Scientist: The target is a DUF6894 domain-containing protein from Microvirga: MPRFFVHVRSNGHCWSYDEFGLDFPDVETARRRTLRAAHDLIGVFAARGQDPRDHAVEIENEAGEVVWHMPFSELFLRDL

The starting nanobody, numbered sequentially, is: DVQLVESGGGVVQPGGSLRLSCVASGYTISYLFMGWYRQAPGKEREKVAHINVDGKTRYADSAKGRFTISRDESKNTVYLQMNSLRPEDTAAYYCRARDARSFDSYWGQGTLVTVSS

In silico complex, binder last:
């Protein structure tokens, strides 16, 4: 089962680097799981007085290839 | 920008050892996530080993117990010690760095390892 790494980046700073990853059957499953987690993170950013729109999330595969990238600003402009 | 130069590849018999080196320039490795990847002919590239900015290491199952990633900050260099080499370890080996702040990714040119009788 392929492994995916989910990283969260903040305005040129590392917020969270996923060194362990999680196994998913495909990138689509990893993306859906990541979107759910991104929604949960909005509350965390707000609680810390941070603007979630300054952050982004990415999914990296085992080859070191970025297979999905999403700025959190897109969560506020579009339905999930 | 970070530049990475690998060396230490070559031809070795099964059971042999090689040490790969990756010299970084343009930035200190203290702020880089460093790793080794490999790509065998006809296969997708795969992670082999990883060392975090705090020095913690992780290995792919295929490398665990045989390979050791390490770094020498005074030489701005990351190493991969490969022991008990097998024919299936034959691949191009690539050093990769990621900036811990920007997540920008940098790749070396690769060094070829051939394990053959």
């Amino acid at each position: 089962m392929p492994r995916f790494f989910v990283h969260v980046r903040s305005n040129g700073h590392c917020w969270s680097y996923d060194e362990f990853g999680l196994d998913f059957p495909d990138v689509e499953t990893a993306r859906r799981r990541t979107l759910r987690a991104a929604h949960d993170l909005i509350g965390v950013f707000a609680a810390r007085g941070q603007d979630p729109r300054d952050h982004a999330v990415e999914i990296e595969n085992e080859a070191g290839e970025v297979v999905w990238h999403m700025p959190f600003s897109e969560l506020f402009l579009r339905d999930l | 920008d970070v530049q990475l130069v690998e060396s230490g590849g070559g031809v070795v018999q099964p059971g042999g050892s090689l040490r790969l080196s990756c010299v970084a320039s343009g930035y200190t490795i203290s702020y880089l996530f460093m790793g080794w990847y490999r790509q065998a002919p006809g296969k997708e590239r795969e992670k082999v080993a990883h060392i975090n900015v705090d020095g913690k290491t992780r290995y792919a199952d295929s490398a665990k117990g045989r390979f050791t990633i390490s770094r020498d900050e005074s030489k701005n260099t990351v190493y991969l010690q490969m022991n008990s080499l097998r024919p299936e370890d034959t691949a191009a080996y690539y050093c990769r760095a990621r900036d811990a702040r920007s997540f920008d990714s940098y790749w070396g040119q690769g060094t070829l390892v051939t394990v053959s009788s």

Colleague: All structures and outcomes here are computed predictions, not laboratory measurements.

Scientist: The first trial makes R98Y and S102D in the nanobody's CDR3, where the starting contacts are uncertain. What happens?

Colleague: The pair is predicted to be deleterious. Neither version docks convincingly, so contacts cannot explain it. The starting design remains the parent sequence.

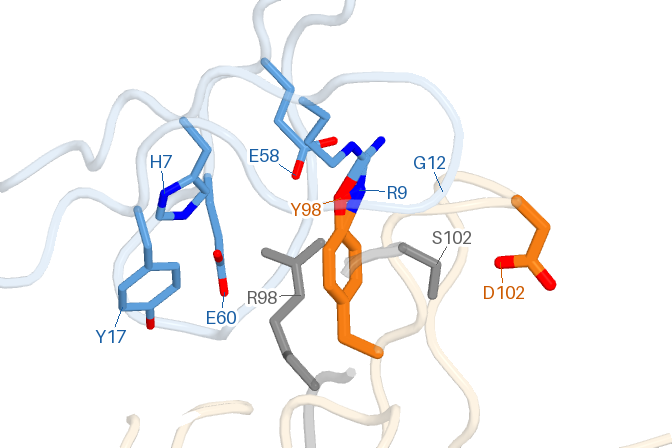
R98Y and S102D near target R9, Y17 and E58, with old side chains gray, new ones orange and target residues blue. Only one of the repeated predictions is pictured each time, with dashes for its possible hydrogen bonds; the discussion ignores those that don't recur across predictions.

Scientist: What about F103M and S105R, also in CDR3 and without reliable contacts?

Colleague: They are predicted to improve binding, and both enter the parent sequence. A defined pose appears, with M103 against target H7, R9, C14 and Y17, and R105 against target V66. Flexible methionine may fit this strand surface well, but either mutation could be responsible.

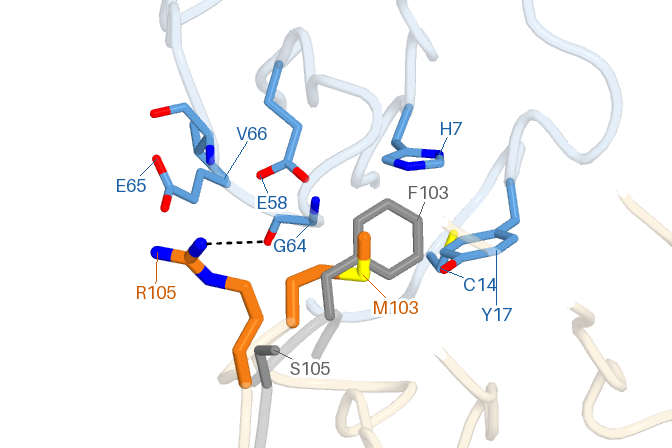
F103M and S105R with target H7, C14, Y17 and V66.

Scientist: Suppose M103F restores the ring, alongside A100K. A100 forms a backbone-to-backbone hydrogen bond with target C14.

Colleague: That is predicted to be neutral, so the parent sequence stays. K100 keeps the bond, which needs no particular side chain. F103 covers methionine's partners plus target E58, suggesting that either hydrophobic residue can serve.

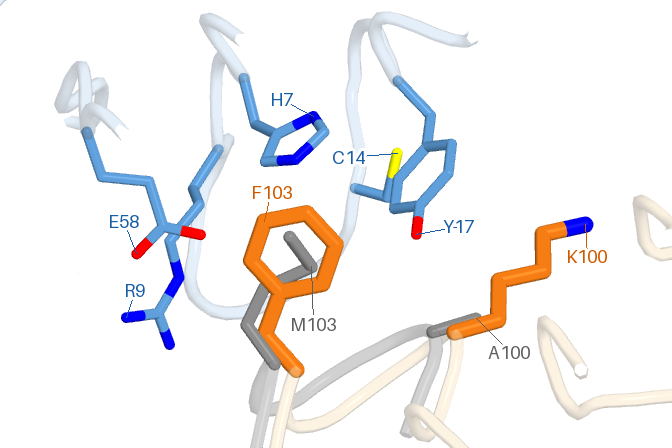
M103F and A100K with target H7, R9, C14, Y17 and E58.

Scientist: In CDR1, F33 rests on target C14 and Y17. How does F33D fare?

Colleague: It is less likely to bind, by the model, and is dropped. The pose becomes uncertain, probably because a small, charged aspartate cannot replace the ring's nonpolar packing.

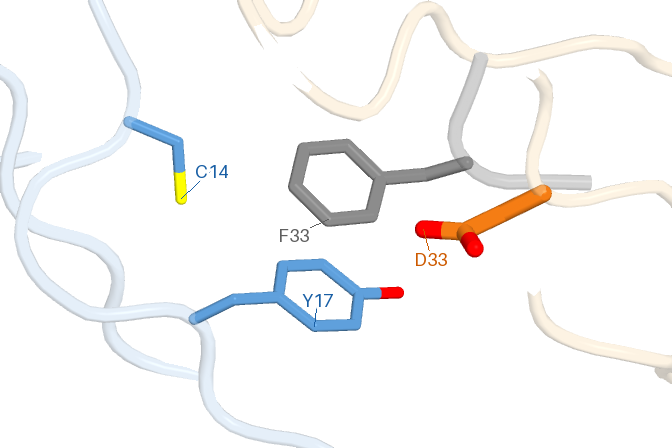
F33D with target C14 and Y17.

Scientist: Next are R58Y and R105Y. R58, in CDR2, lies against target F20, and R105 against target V66.

Colleague: Together they are predicted to destabilize the complex, so both arginines stay. No reliable pose remains. Removing two positive charges near an acidic surface may hurt, or the rigid rings may fit poorly.

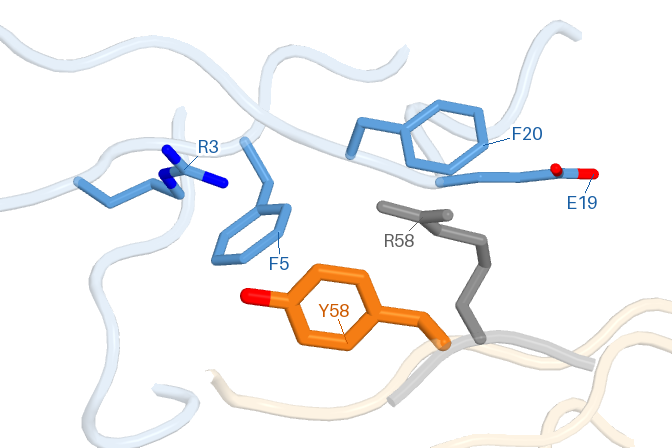
R58Y with target R3, F5, E19 and F20.

Scientist: And M103K with R105N? M103 touches target H7, R9, C14 and Y17, while R105 touches target V66.

Colleague: The pair is predicted to be strongly deleterious and is discarded. The model no longer places the nanobody with confidence. Lysine may put an unwelcome charge beside target R9, and asparagine lacks arginine's reach, but their effects are not separated.

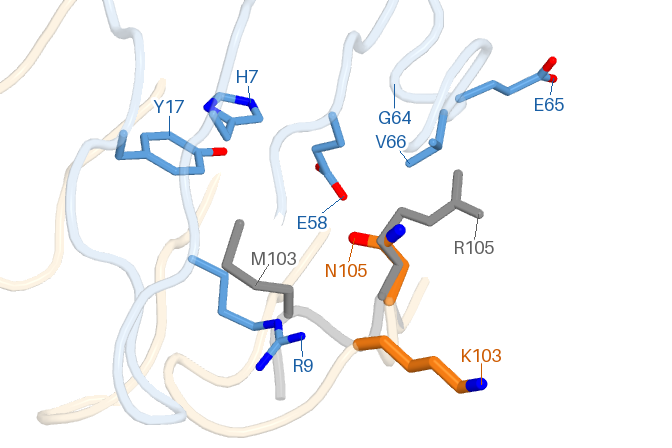
M103K and R105N overlaid on the parent pose, with target H7, R9, Y17 and V66.

Scientist: F33 and CDR2's H50 both contact target Y17, with F33 also touching target C14. What do F33L and H50L do?

Colleague: They are predicted to impair binding, and neither is kept. With no dependable pose, I can only infer that leucine has the wrong shape at one site, or that histidine's polarity matters.

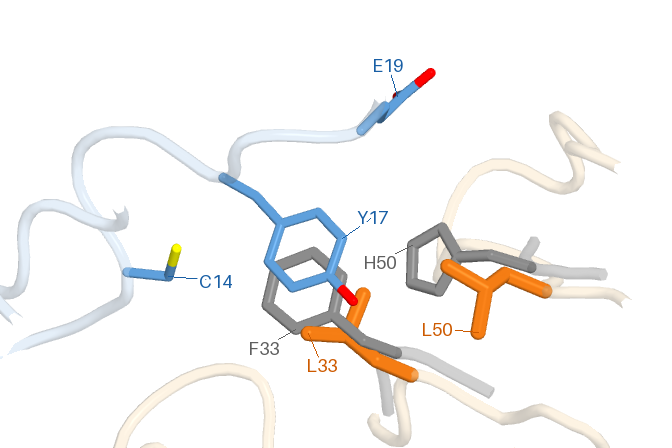
F33L and H50L with target C14, Y17 and E19.

Scientist: Now take R98F and A100I. R98 forms salt bridges with target E58 and E60, and A100 has its backbone bond to target C14.

Colleague: This pair is predicted to stabilize the complex and is carried forward. F98 packs against target C14 and Y17, and I100 keeps the backbone bond. Nanobody R105 now pairs with target E58, while M103 shifts toward it, away from target H7 and Y17. The design may gain nonpolar packing while another arginine takes over some charge pairing, though neither mutation is tested alone.

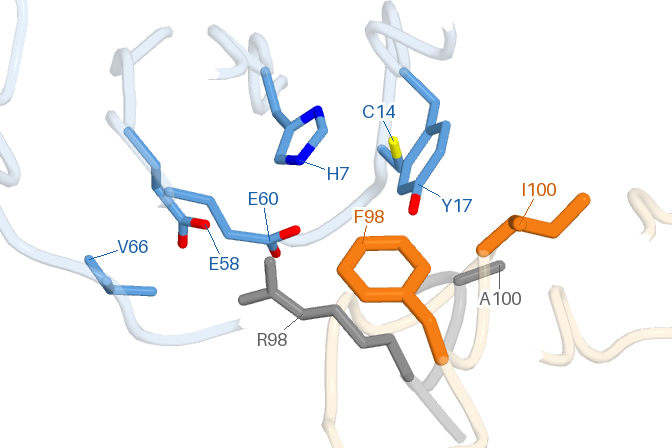
R98F and A100I with target C14, Y17, E58 and E60.

Scientist: What if R58, which leans on target F20, is changed alone, as R58V?

Colleague: The model makes that more likely to bind, and V58 joins the parent sequence. It touches target E19 as well as F20, although nanobody F33 and N52 lose their packing on target E19. Positive charge seems unnecessary here, and a compact hydrophobic group may sit better beside the ring.

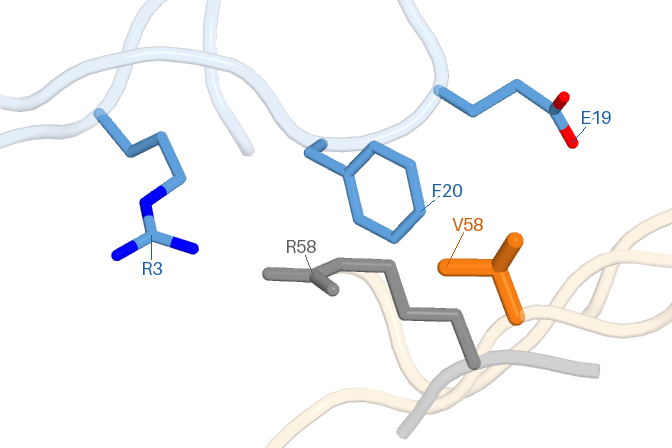
R58V with target R3, E19 and F20.

Scientist: Consider R96Y and R101E in CDR3. R96 makes a salt bridge with target E60 and hydrogen bonds to target Y17 and the G64 backbone. R101 only grazes target G12 and H13.

Colleague: They are predicted to impair binding severely, so the parent sequence stands. The docking becomes unreliable. Losing R96's polar network is the likelier cause, since tyrosine cannot reproduce it, but the added negative charge may contribute.

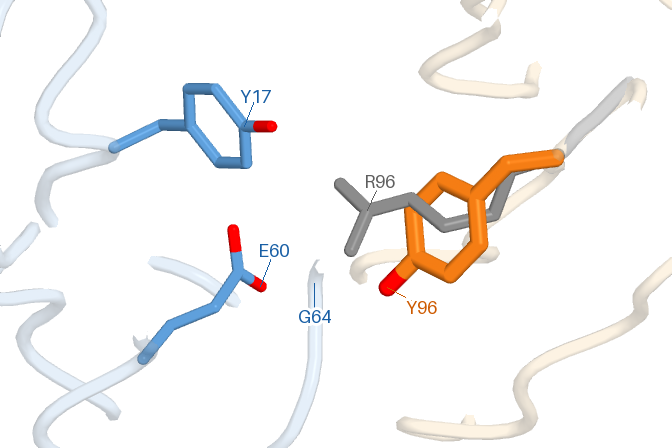
R96Y overlaid on the parent pose, with target Y17, E60 and G64.

Scientist: How about F33I and R101Q? F33 now rests on target Y17, and R101 still just brushes target G12 and H13.

Colleague: They are predicted to be strongly beneficial, and both are adopted. I33 keeps the Y17 contact, and Q101 makes a hydrogen bond involving backbone with target H13. Nanobody H50 gains packing on target Y17, K56 a salt bridge with target E19, and M103 a contact with target V8. The smaller residues may let the loops settle closer, with the credit shared.

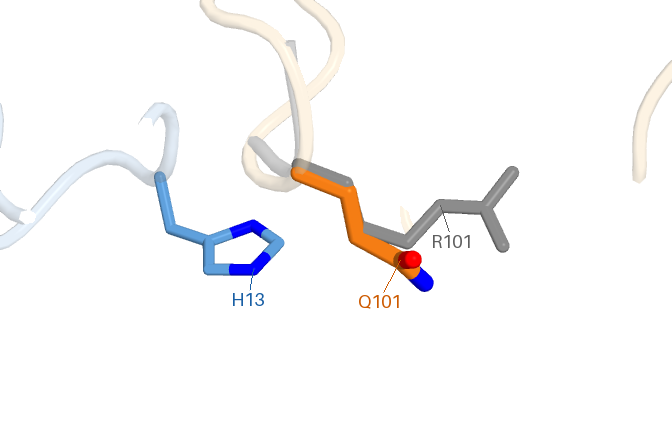
R101Q with target H13.

Scientist: Then come F98L and Q101D. F98 sits against target C14 and Y17, and Q101 bonds to target H13.

Colleague: This version is less likely to bind, by the model, and is set aside. D101 retains the bond, but L98 only skims target Y17 and E60, and nanobody M103 loses target V8 and E58. Leucine probably leaves the ring's space underfilled.

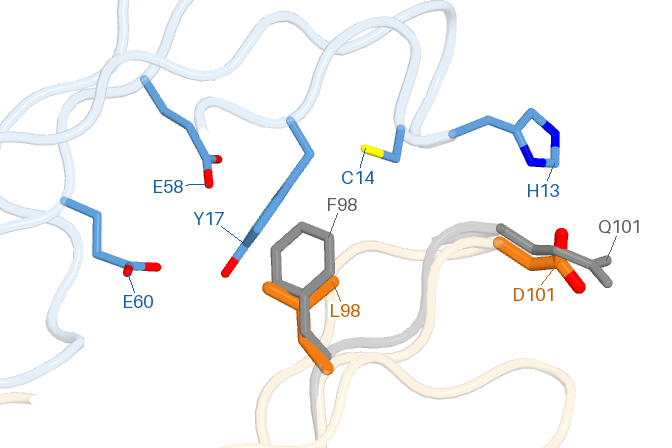
F98L and Q101D with target H13, C14, Y17 and E60.

Scientist: What about F98V, at that same C14 and Y17 contact, with S102G? S102 has a backbone hydrogen bond with target R9.

Colleague: They are predicted to destabilize the complex greatly and are not retained. G102 keeps its bond and adds one to the target G12 backbone, but V98 hardly reaches target Y17. Nanobody H50 also loses its Y17 packing and its hydrogen bond to target E19. An extra bond apparently cannot offset lost packing, and glycine may loosen the loop.

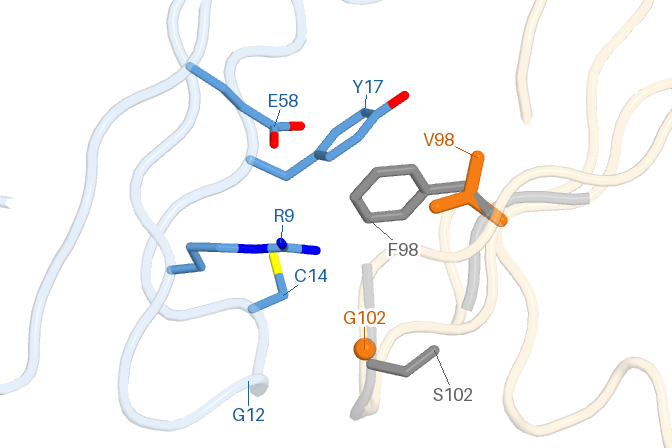
S102G and F98V with target R9, G12, C14 and Y17.

Scientist: And F98L by itself, replacing the ring that covers target C14 and Y17?

Colleague: It is predicted to be deleterious, so F98 stays. Leucine again makes only glancing contact with target Y17 and E60, and nanobody K56 loses its salt bridge. Leucine alone could therefore account for the setback seen with Q101D.

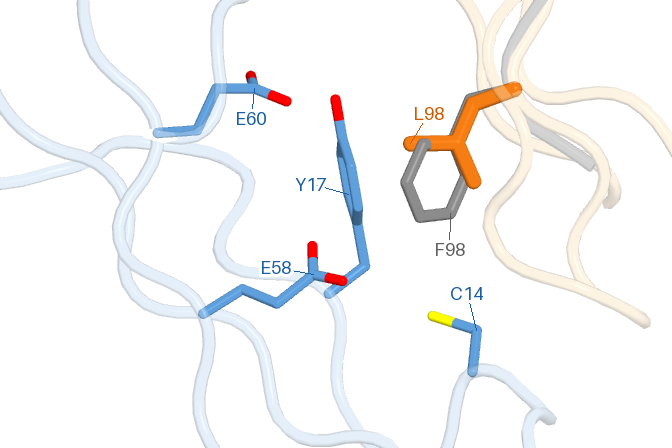
F98L with target C14, Y17, E58 and E60.

Scientist: H50 packs against target Y17 and E19 and hydrogen bonds to E19. What does H50K do?

Colleague: It is predicted to impair binding sharply and is left out. K50 keeps Y17 and forms a salt bridge with E19, but nanobody K56 loses its own, and V58 leaves target E19 and F20. The new lysine seems to compete for an already paired glutamate, disturbing CDR2.

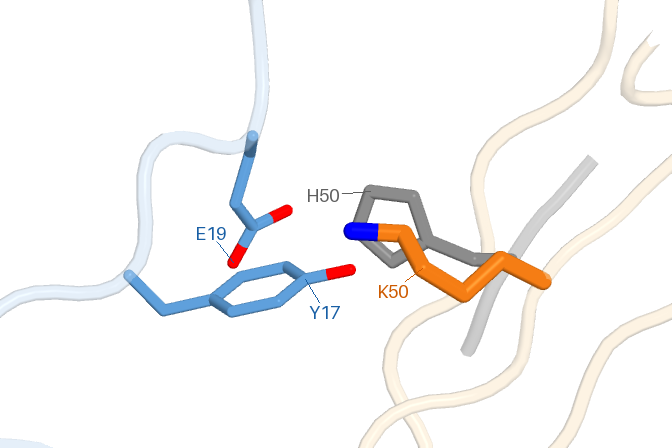
H50K with target Y17 and E19.

Scientist: What follows from F98W and I100V? F98 contacts target C14 and Y17, and I100 pairs with the C14 backbone.

Colleague: They are far less likely to bind, by the model, leaving the parent sequence unchanged. W98 adds target H7 and V100 keeps the backbone bond, but nanobody R96 loses its bond to target G64. Tryptophan may crowd the site, though these contacts hardly explain so large a drop, and valine could share the blame.

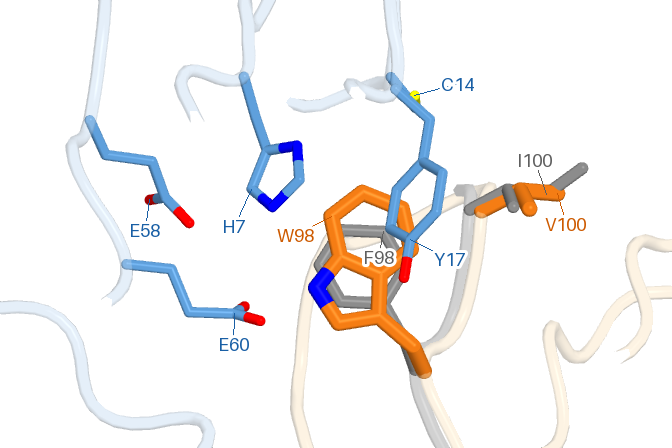
F98W and I100V with target H7, C14 and Y17.

Scientist: Which design is best overall?

Colleague: The one carrying F33I, R58V, R98F, A100I, R101Q, F103M and S105R, which has a confident modelled interface and is predicted to bind far better than the start: DVQLVESGGGVVQPGGSLRLSCVASGYTISYLIMGWYRQAPGKEREKVAHINVDGKTVYADSAKGRFTISRDESKNTVYLQMNSLRPEDTAAYYCRAFDIQSMDRYWGQGTLVTVSS

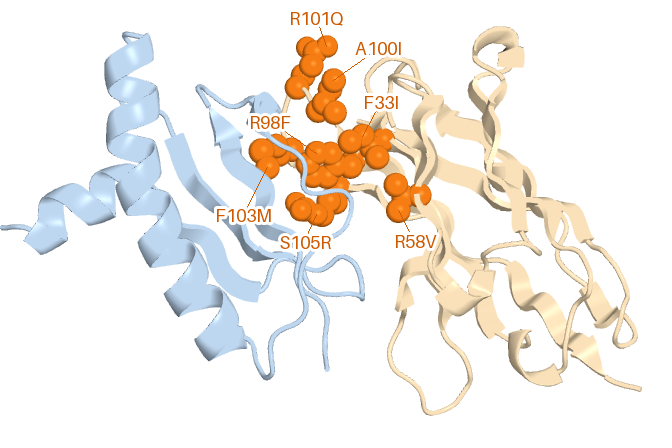
The final complex, with the target pale blue, the nanobody pale orange and mutated side chains as orange spheres.

Scientist: So what does this target want from a binder?

Colleague: The predictions favor nonpolar packing bordered by well-placed charges. Around target C14 and Y17, they favor phenylalanine at nanobody position 98, with I33 also on Y17 and methionine or perhaps phenylalanine at 103. Compact V58 suits target F20. R96 and R105 pair with target E58 and E60, while H50, N52 and K56 engage target E19. Positions 100 to 102 make backbone hydrogen bonds, and framework Y37, R45, K47 and W107, never varied, meet the target's loop from E62 to E65.

The predictions argue against aspartate at 33, lysine at 50 and smaller side chains at 98. Less certainly, since these came in pairs, they disfavor tryptophan at 98, lysine at 103 and replacing R96 or R105. A new bond appears to be a poor trade when it displaces the contacts around it.